A tyrosine in a loop of the target, cytochrome-b5 reductase from Pentapetalae, marked one end of the site examined here. From it the site ran across several strands to a loop bearing a proline, threonines and a leucine. The binder was a 67-residue minibinder with three helices. All structures and binding outcomes described below came from a model, and none was measured.

Target sequence: NVPNTPCVFLGCLDPEKFKDFKLVKRTQLSHNVAKFKFALPTPTSVLGLPIGQHISCRGKDSLNEDVVKPYTPTTLDSDVGYFELVIKMYPQGRMSQHFQVMCEGDYLAVKGPK

Starting binder sequence: QNSFFGFSSEEEEKEFKIMLKILKEIEIDSEIREYMREIFSEGKNDPKKYLEARRLFDSLVEQDKED

The predicted pose of the binder on its target:
């Protein structure tokens, strides 16, 4: 093995485990839609999500109970180092409740692709 | 004769107009629909932008179905 040789990551996702990704930017697009930018482990990492598939996101609803919901990022694997979700906040959506209170620096648990 | 000014195909343009209609029916704000139109317009000569618009559409519809 050659030390310090750059490696191309094939993807940051694990189909069997949730991994945590840090929210680095939240941008409000309308009164109830926001864009959430998440960092990948390195600036050259790719998410590894084939077109037509989605990721499973895990969060907490307003009763602090676990909820899992699929989402399709708007970004592609050519967007290295990050992925973005555009989320509509539904007042009674359990996963929406999680996203509504997320702040920059918080983590989102993500599994996939699926 | 068809005029394909700025679109990758006639079928993609027609599909995109249907996408915008669906977003209106599920009450996506006009600001978001205009954002979609801007991405689609940029995608006339950039397949990556077309895919971005498509993925945004799929994401918003997917979110609506699961509530």
């Amino acid at each position: 093995n050659v030390p310090n040789t750059p490696c191309v990551f094939l993807g940051c996702l694990d189909p069997e485990k949730f991994k945590d990704f840090k929210l680095v930017k939240r941008t409000q697009l309308s009164h109830n839609v926001a864009k959430f930018k998440f960092a990948l482990p390195t600036p050259t990492s790719v998410l590894g999500l084939p077109i037509g598939q989605h990721i499973s996101c895990r969060g907490k609803d307003s009763l602090n109970e676990d909820v899992v919901k699929p989402y399709t990022p708007t970004t592609l694997d050519s967007d290295v180092g990050y992925f973005e979700l555009v989320i509509k906040m539904y007042p009674q959506g359990r996963m929406s409740q999680h996203f509504q209170v997320m702040c920059e620096g918080d983590y989102l648990a993500v599994k996939g692709p699926k | 004769q068809n005029s394909f000014f700025g679109f990758s195909s006639e079928e993609e343009e027609k599909e995109f107009k249907i996408m915008l209609k669906i977003l209106k029916e599920i009450e996506i704000d006009s600001e978001i629909r205009e954002y979609m139109r801007e991405i689609f317009s940029e995608g006339k000569n950039d397949p990556k932008k077309y895919l971005e618009a498509r993925r945004l559409f799929d994401s918003l519809v997917e979110q609506d179905k699961e509530d």

In the starting model, the binder's third helix lay along the site, from target Leu76 at one end to target Tyr90 at the other. Its second helix and the preceding loop met the target around Leu29, Ser30, His31 and Val33. Each variant was made from, and compared with, the best design up to that point, called the reference. All substitutions were in the binder.

The first variant was D64E+E66K. Binder Asp64, late in the third helix, had hydrogen-bonded through its backbone to target Tyr90, and Glu66, in the tail, had rested on target Pro70 and Lys69. Predicted binding was reduced, and the model could not place the variant reliably. A lysine beside target Lys69 may have been repelled, but the two substitutions were not separated.

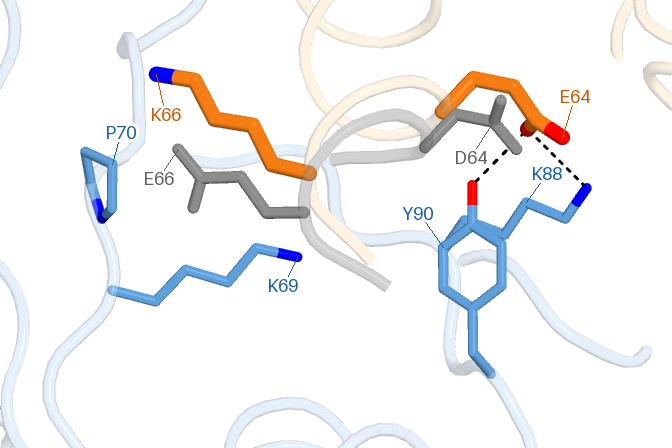
D64E+E66K near target Lys69, Pro70, Lys88 and Tyr90, with old side chains in gray, new ones in orange and target residues in blue. Here and below, any dashes link polar atoms that lie close in one sampled model; some don't hold up in repeat predictions, and the text doesn't count them.

I18K replaced an isoleucine in the first helix that had no consistent contact with the target. Computed binding went up, and this variant became the reference. The lysine made no lasting contact either, so the interface offered no direct explanation; an effect on the binder's own fold or surface was possible.

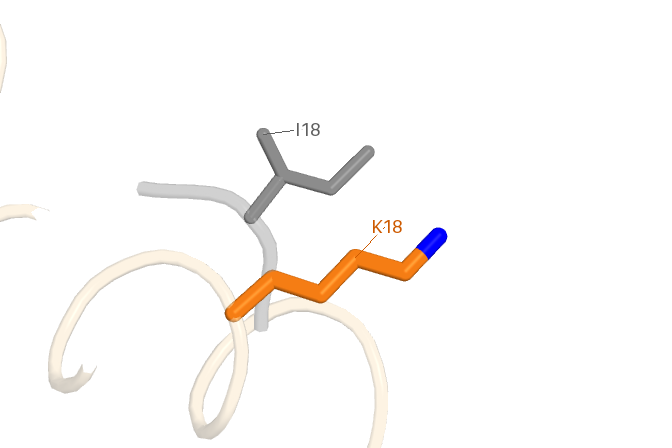
I18K, with no target residue near enough to be drawn.

Y35V+R55Q+S59P+E66P altered both interface helices and the tail. Binder Tyr35 had lain against target Leu29 and hydrogen-bonded to Lys35, while Arg55 had bonded to the backbone of target Pro73 and Thr75 and leaned on Leu76. Binder Ser59 had only grazed target Thr72 and Val86, and Glu66 had touched Pro70. The variant ranked far lower and had no dependable bound arrangement. Loss of the tyrosine and arginine side chains and a helix-disrupting proline at position 59 were all plausible causes.

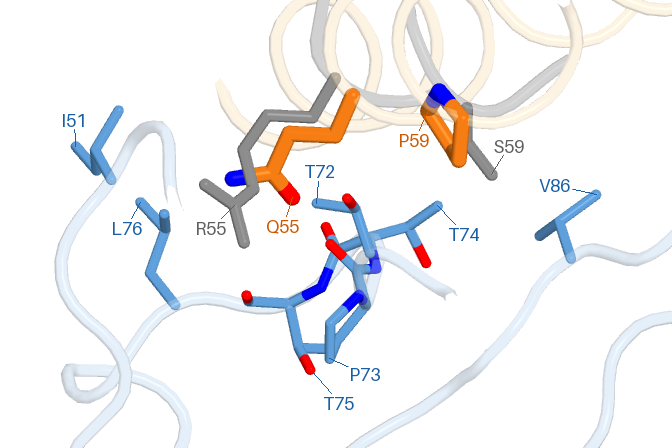
R55Q and S59P beside target Ile51, Thr72 to Leu76, and Val86.

S59N changed only that serine, in the middle of the third helix, with its faint contact to target Thr72 and Val86. Predicted binding was greatly reduced. No trustworthy complex emerged, leaving it unclear why the somewhat larger amide was poorly accommodated in this background.

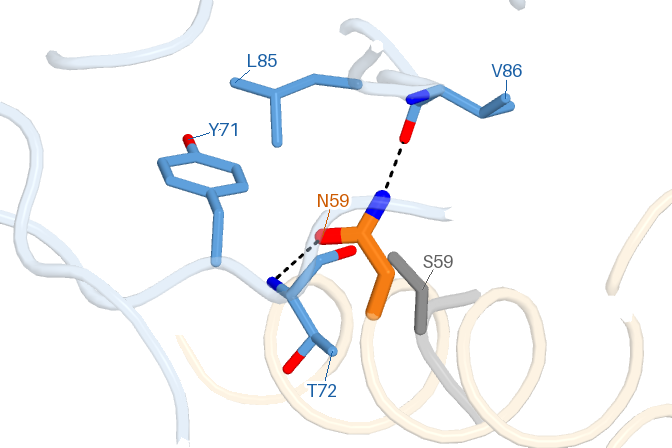
S59N facing target Tyr71, Thr72, Leu85 and Val86.

D67Q removed the charge from the binder's last side chain, which had rested against target Tyr90. The variant was superior by the score and replaced the reference. Glutamine kept the same contact. A longer, neutral side chain may have sat more comfortably against the aromatic ring, although no new interaction supported this reading.

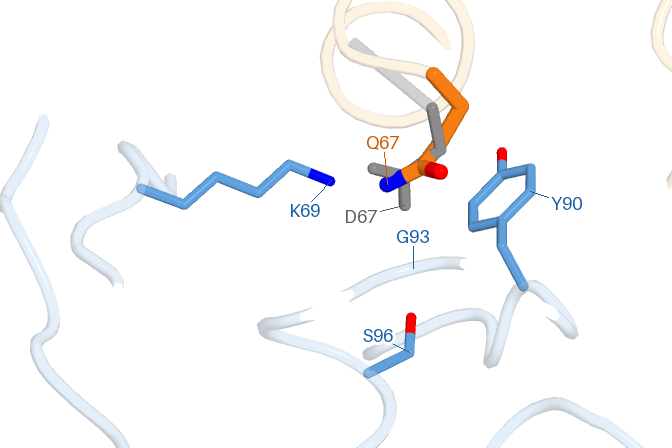
D67Q near target Lys69, Tyr90, Gly93 and Ser96.

E27K reversed a charge in the loop after the first helix, where binder Glu27 had hydrogen-bonded through its backbone to target Lys88. Predicted binding was essentially unchanged, and the reference stayed. Lysine preserved the bond, as might be expected of an interaction that did not use the side chain.

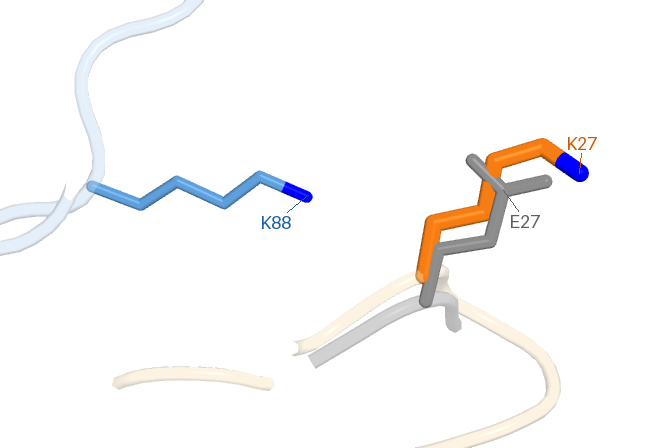
E27K next to target Lys88.

S59N+E66N combined the asparagine tried earlier with a substitution in the tail. In the current reference, binder Ser59 had hydrogen-bonded to the backbone of target Thr72, and Glu66 had lain on Pro70. Predicted binding was improved, and both substitutions were carried forward. Asn59 bonded to the backbone of both target Thr72 and Val86, a bridge suited to an amide that can donate and accept hydrogen bonds. Asn66 stayed on Pro70 and added a bond from its backbone to target Lys69.

Farther along the helix, binder Lys48 and Glu52 came against target Leu76, Glu52 approached the like-charged Asp79, and Arg55 lost its bond to Pro73. Because S59N alone had fared so poorly, its value apparently depended on context, whether E66N, the intervening D67Q or both.

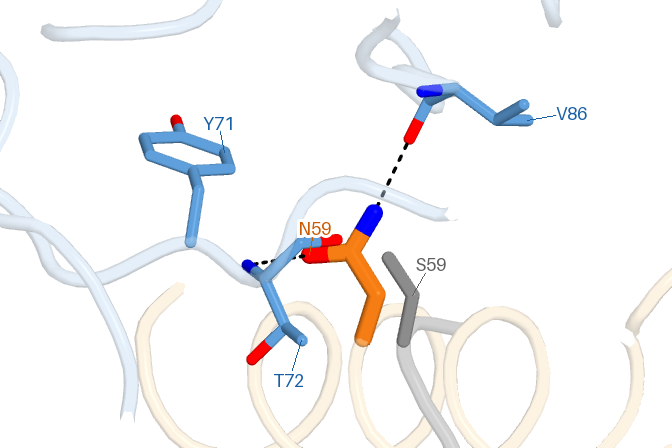
S59N with target Tyr71, Thr72 and Val86.

E62M exchanged a third-helix glutamate, which had touched target Pro70, for a flexible nonpolar residue. The variant ranked about level with the reference and was not retained. Methionine reached target His54 and Tyr71 as well as Pro70. It suited this cluster of rings chemically, but wider contact alone did not yield a computed gain.

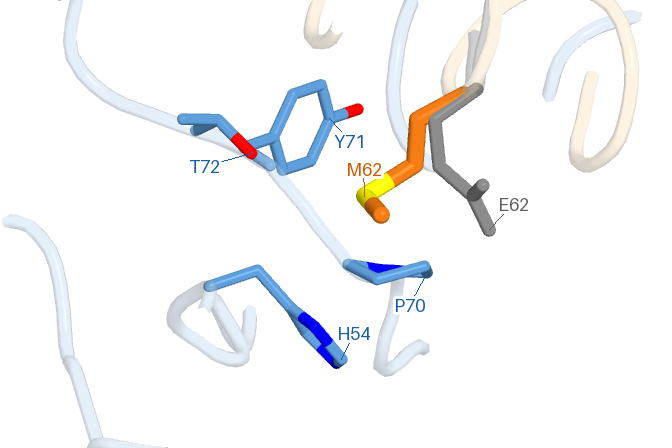
E62M among target His54, Pro70, Tyr71 and Thr72.

R55F put an aromatic ring in the third helix. Binder Arg55 had by then been hydrogen-bonding to the backbone of target Leu49, Pro50 and Thr75, while lying against Leu49, Thr72, Pro73, Thr74 and Leu76. Computed binding went down sharply. Phenylalanine touched target Ile51, Thr72 and Leu76 but formed no hydrogen bonds, and binder Leu51 and Glu52 lost their hold on Leu76. The pocket probably required the arginine's guanidinium group to satisfy its backbone carbonyls, which a hydrocarbon ring could not do.

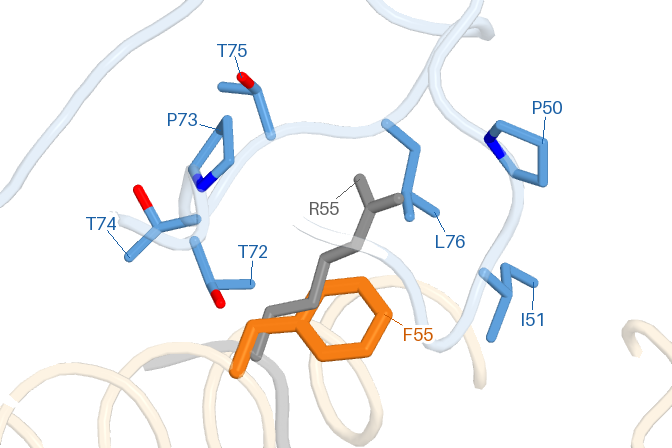
R55F surrounded by target Pro50, Ile51 and Thr72 to Leu76.

S30E added a charge early in the second helix, at a binder serine with no regular target contact. Predicted binding was little changed, so the serine was kept. The glutamate also stayed clear of the target, consistent with a position outside the interface.

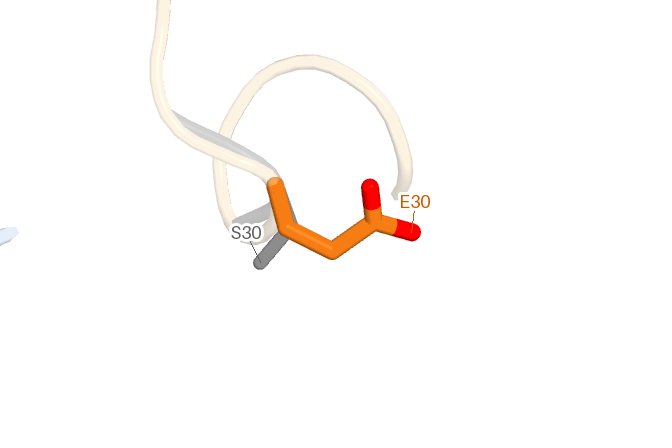
S30E, shown without target residues because none lay close by.

E12R+E31P+I32V+E62M involved all three helices. Binder Glu12 had made no persistent contact, Glu31 had rested on target Ser30, Ile32 on target Leu29, Ser30 and Val33, and Glu62 on Pro70. This variant ranked higher and became the reference. Arg12 remained away from the target, Pro31 kept the contact with Ser30, the smaller Val32 touched only Val33, and Met62 again spread over His54, Pro70 and Tyr71. The backbone of binder Ile26 gained a bond to target Lys88, and Glu52 reached target Thr74 as Leu56 left it.

Proline is often well tolerated in the first turn of a helix and may have steadied this one. Since E62M had been neutral alone, the gain presumably needed at least one of the other substitutions, but none could be singled out.

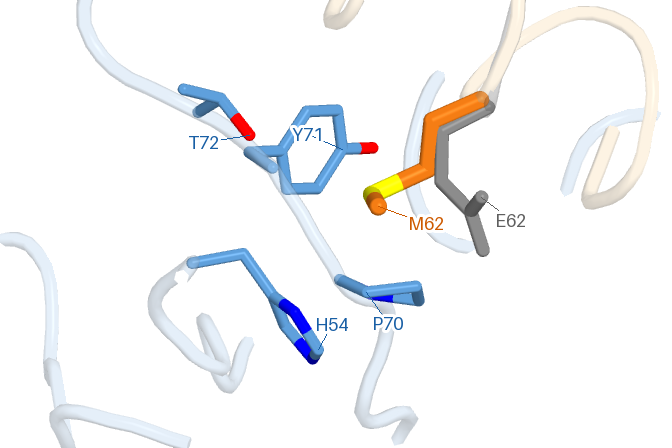
E62M against target His54, Pro70, Tyr71 and Thr72.

D64Y placed a large aromatic residue where the backbone of binder Asp64 had bonded to target Tyr90. The variant was about equal by the score and was not adopted. The new tyrosine only brushed Tyr90, while binder Gln63 picked up a contact with target Ile87. The two rings evidently did not form a substantial stack.

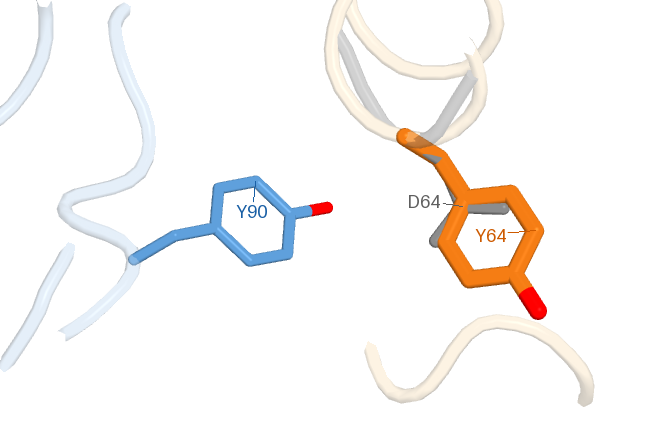
D64Y beside target Tyr90.

E27G+D64Y paired that tyrosine with a glycine in the loop. The backbones of binder Glu27 and Asp64 had bonded to target Lys88 and Tyr90, respectively. Computed binding again stayed about level, and neither substitution was kept. Gly27 maintained the Lys88 bond, although binder Ile26 lost its own; Tyr64 and Gln63 behaved as before. Together with E27K, this suggested that the side chain at position 27 mattered little.

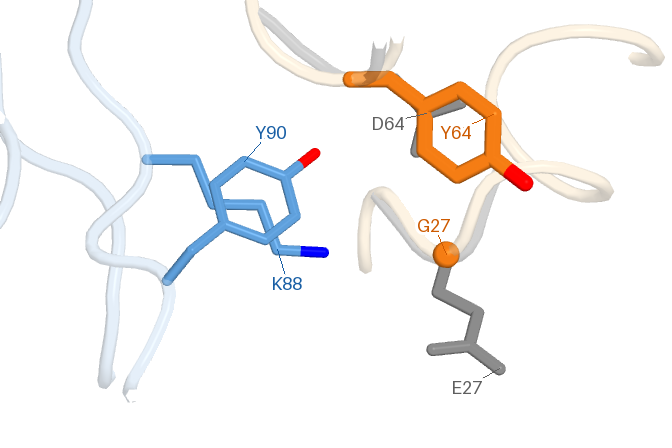
E27G+D64Y with target Lys88 and Tyr90.

E38G removed a side chain from the second helix that had not engaged the target in any steady way. Predicted binding was effectively unchanged, and the reference stood. Glycine made no contact, and its usual cost to helix stability was not apparent in the ranking.

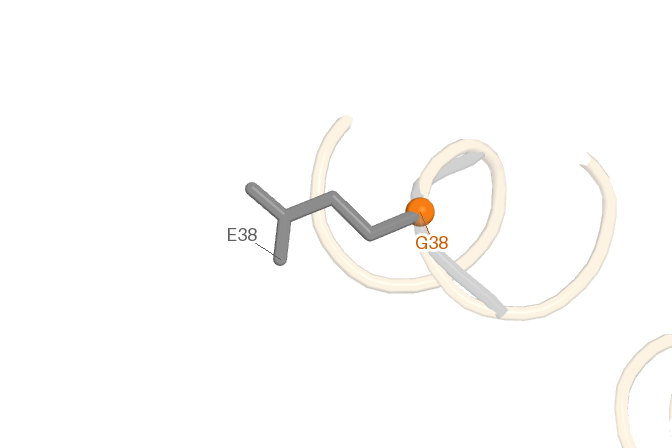
E38G, with no target residue within drawing distance.

I28W+R55W introduced two tryptophans. Binder Ile28, in the loop, had lightly touched target Lys88, and Arg55 had occupied the pocket between target Leu49, Pro50 and the Thr72 to Leu76 stretch. The variant was markedly inferior by the score, and its position on the target was uncertain. As with R55F, loss of the arginine's hydrogen bonds was a likely cause, though the bulk added at position 28 could have contributed.

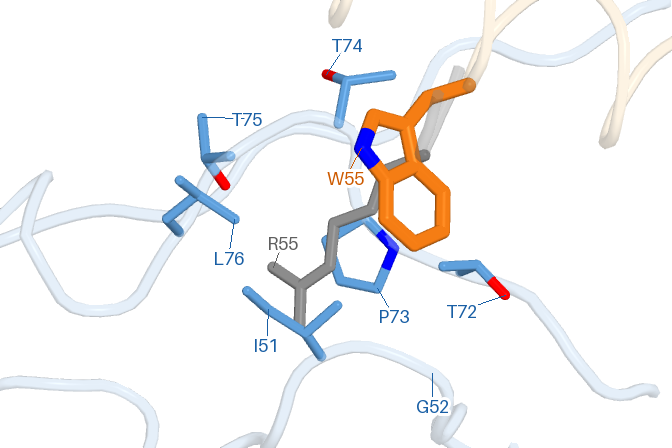
R55W near target Ile51, Gly52 and Thr72 to Leu76.

S3D added a negative charge near the binder's amino terminus, where the serine had no stable contact with the target. The variant ranked alongside the reference and was set aside. Aspartate likewise found no partner, which fitted the neutral result.

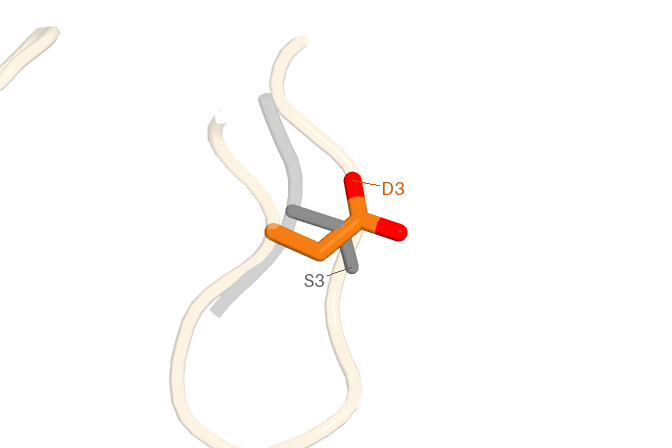
S3D, with no nearby target residue to display.

L51E+E52V moved an acidic side chain one position along the third helix. Binder Leu51 had lain on target Leu76, and Glu52 on Thr74 and Leu76, close to Asp79. Predicted binding was about the same, so the pair was not carried forward. Glu51 touched target Ile51 and Leu76, Val52 held the contacts with Thr74 and Leu76, and binder Leu56 returned to Thr74. Relief of the repulsion with Asp79 may have been offset by placing a charge against nonpolar residues, or both effects may have been small.

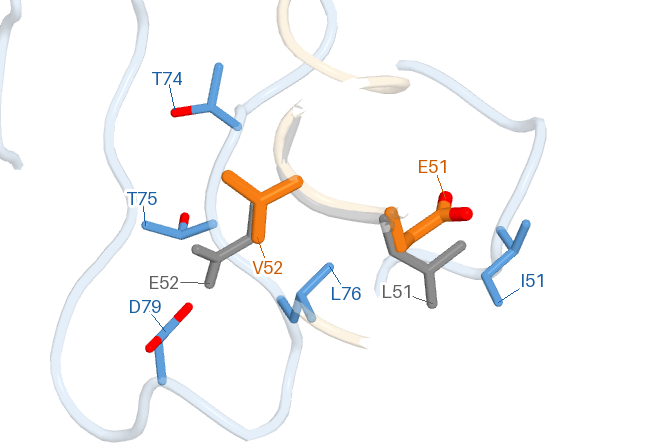
L51E+E52V near target Ile51, Thr74, Thr75, Leu76 and Asp79.

I28V+E52D shortened two side chains. Binder Ile28 had skimmed target Lys88, and Glu52 had rested on Thr74 and Leu76 near Asp79. Computed binding went down steeply. Val28 still skimmed Lys88, but Asp52 made only marginal contact with Thr74 and Leu76. Binder Lys48 lost target Leu76 and Arg55 lost Leu49, although Leu56 regained Thr74. Aspartate, with less nonpolar surface than glutamate or valine and a low helix propensity, may have loosened this end of the interface, but I28V could not be excluded.

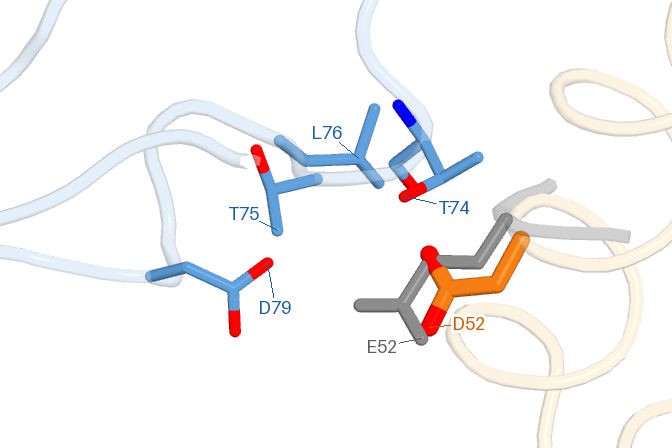
E52D facing target Thr74, Thr75, Leu76 and Asp79.

The best design overall was therefore the reference established by E12R+E31P+I32V+E62M, which also carried I18K, D67Q and S59N+E66N. It ranked far higher than the starting binder in predicted binding, and its interface was modelled with confidence.

Final binder sequence: QNSFFGFSSEEREKEFKKMLKILKEIEIDSPVREYMREIFSEGKNDPKKYLEARRLFDNLVMQDKNQ

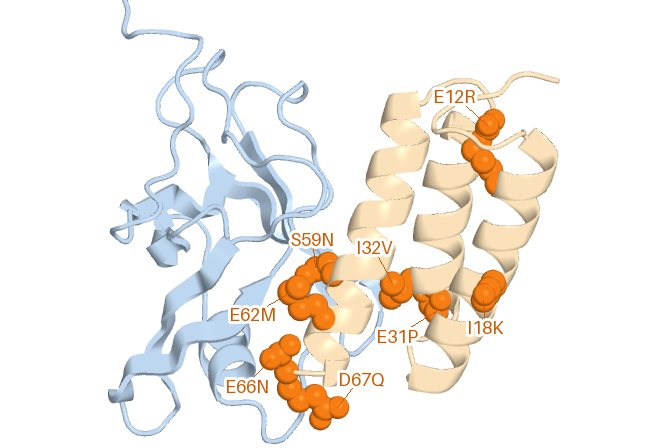
The whole final complex, with the target in pale blue, the binder in pale orange and side chains that differ from the start as orange spheres.

For this target, the predictions favored a helix that supplied hydrogen bonds to exposed target backbone. The clearest preference was for binder Arg55, bonded to target Leu49, Pro50 and Thr75. The amides of Asn59 and Gln63 served the backbone of target Thr72, Val86 and Lys88, although Asn59 was favored only alongside Asn66 and Gln67, neutral residues resting on target Pro70 and Tyr90. Binder positions 48, 51 and 52 appeared to need enough nonpolar surface to cover target Leu76, and methionine at 62 fitted the His54, Pro70 and Tyr71 patch without being sufficient for a gain. In the second helix, the best design used Pro31, Val32 and Tyr35 against target Ser30, Val33, Leu29 and Lys35. Binder positions 3, 27, 30 and 38 tolerated the changes tried. The predictions argued most directly against an aromatic residue at 55 and, with less certainty because they were tried only in combinations, against aspartate at 52, proline at 59 and lysine or proline at 66.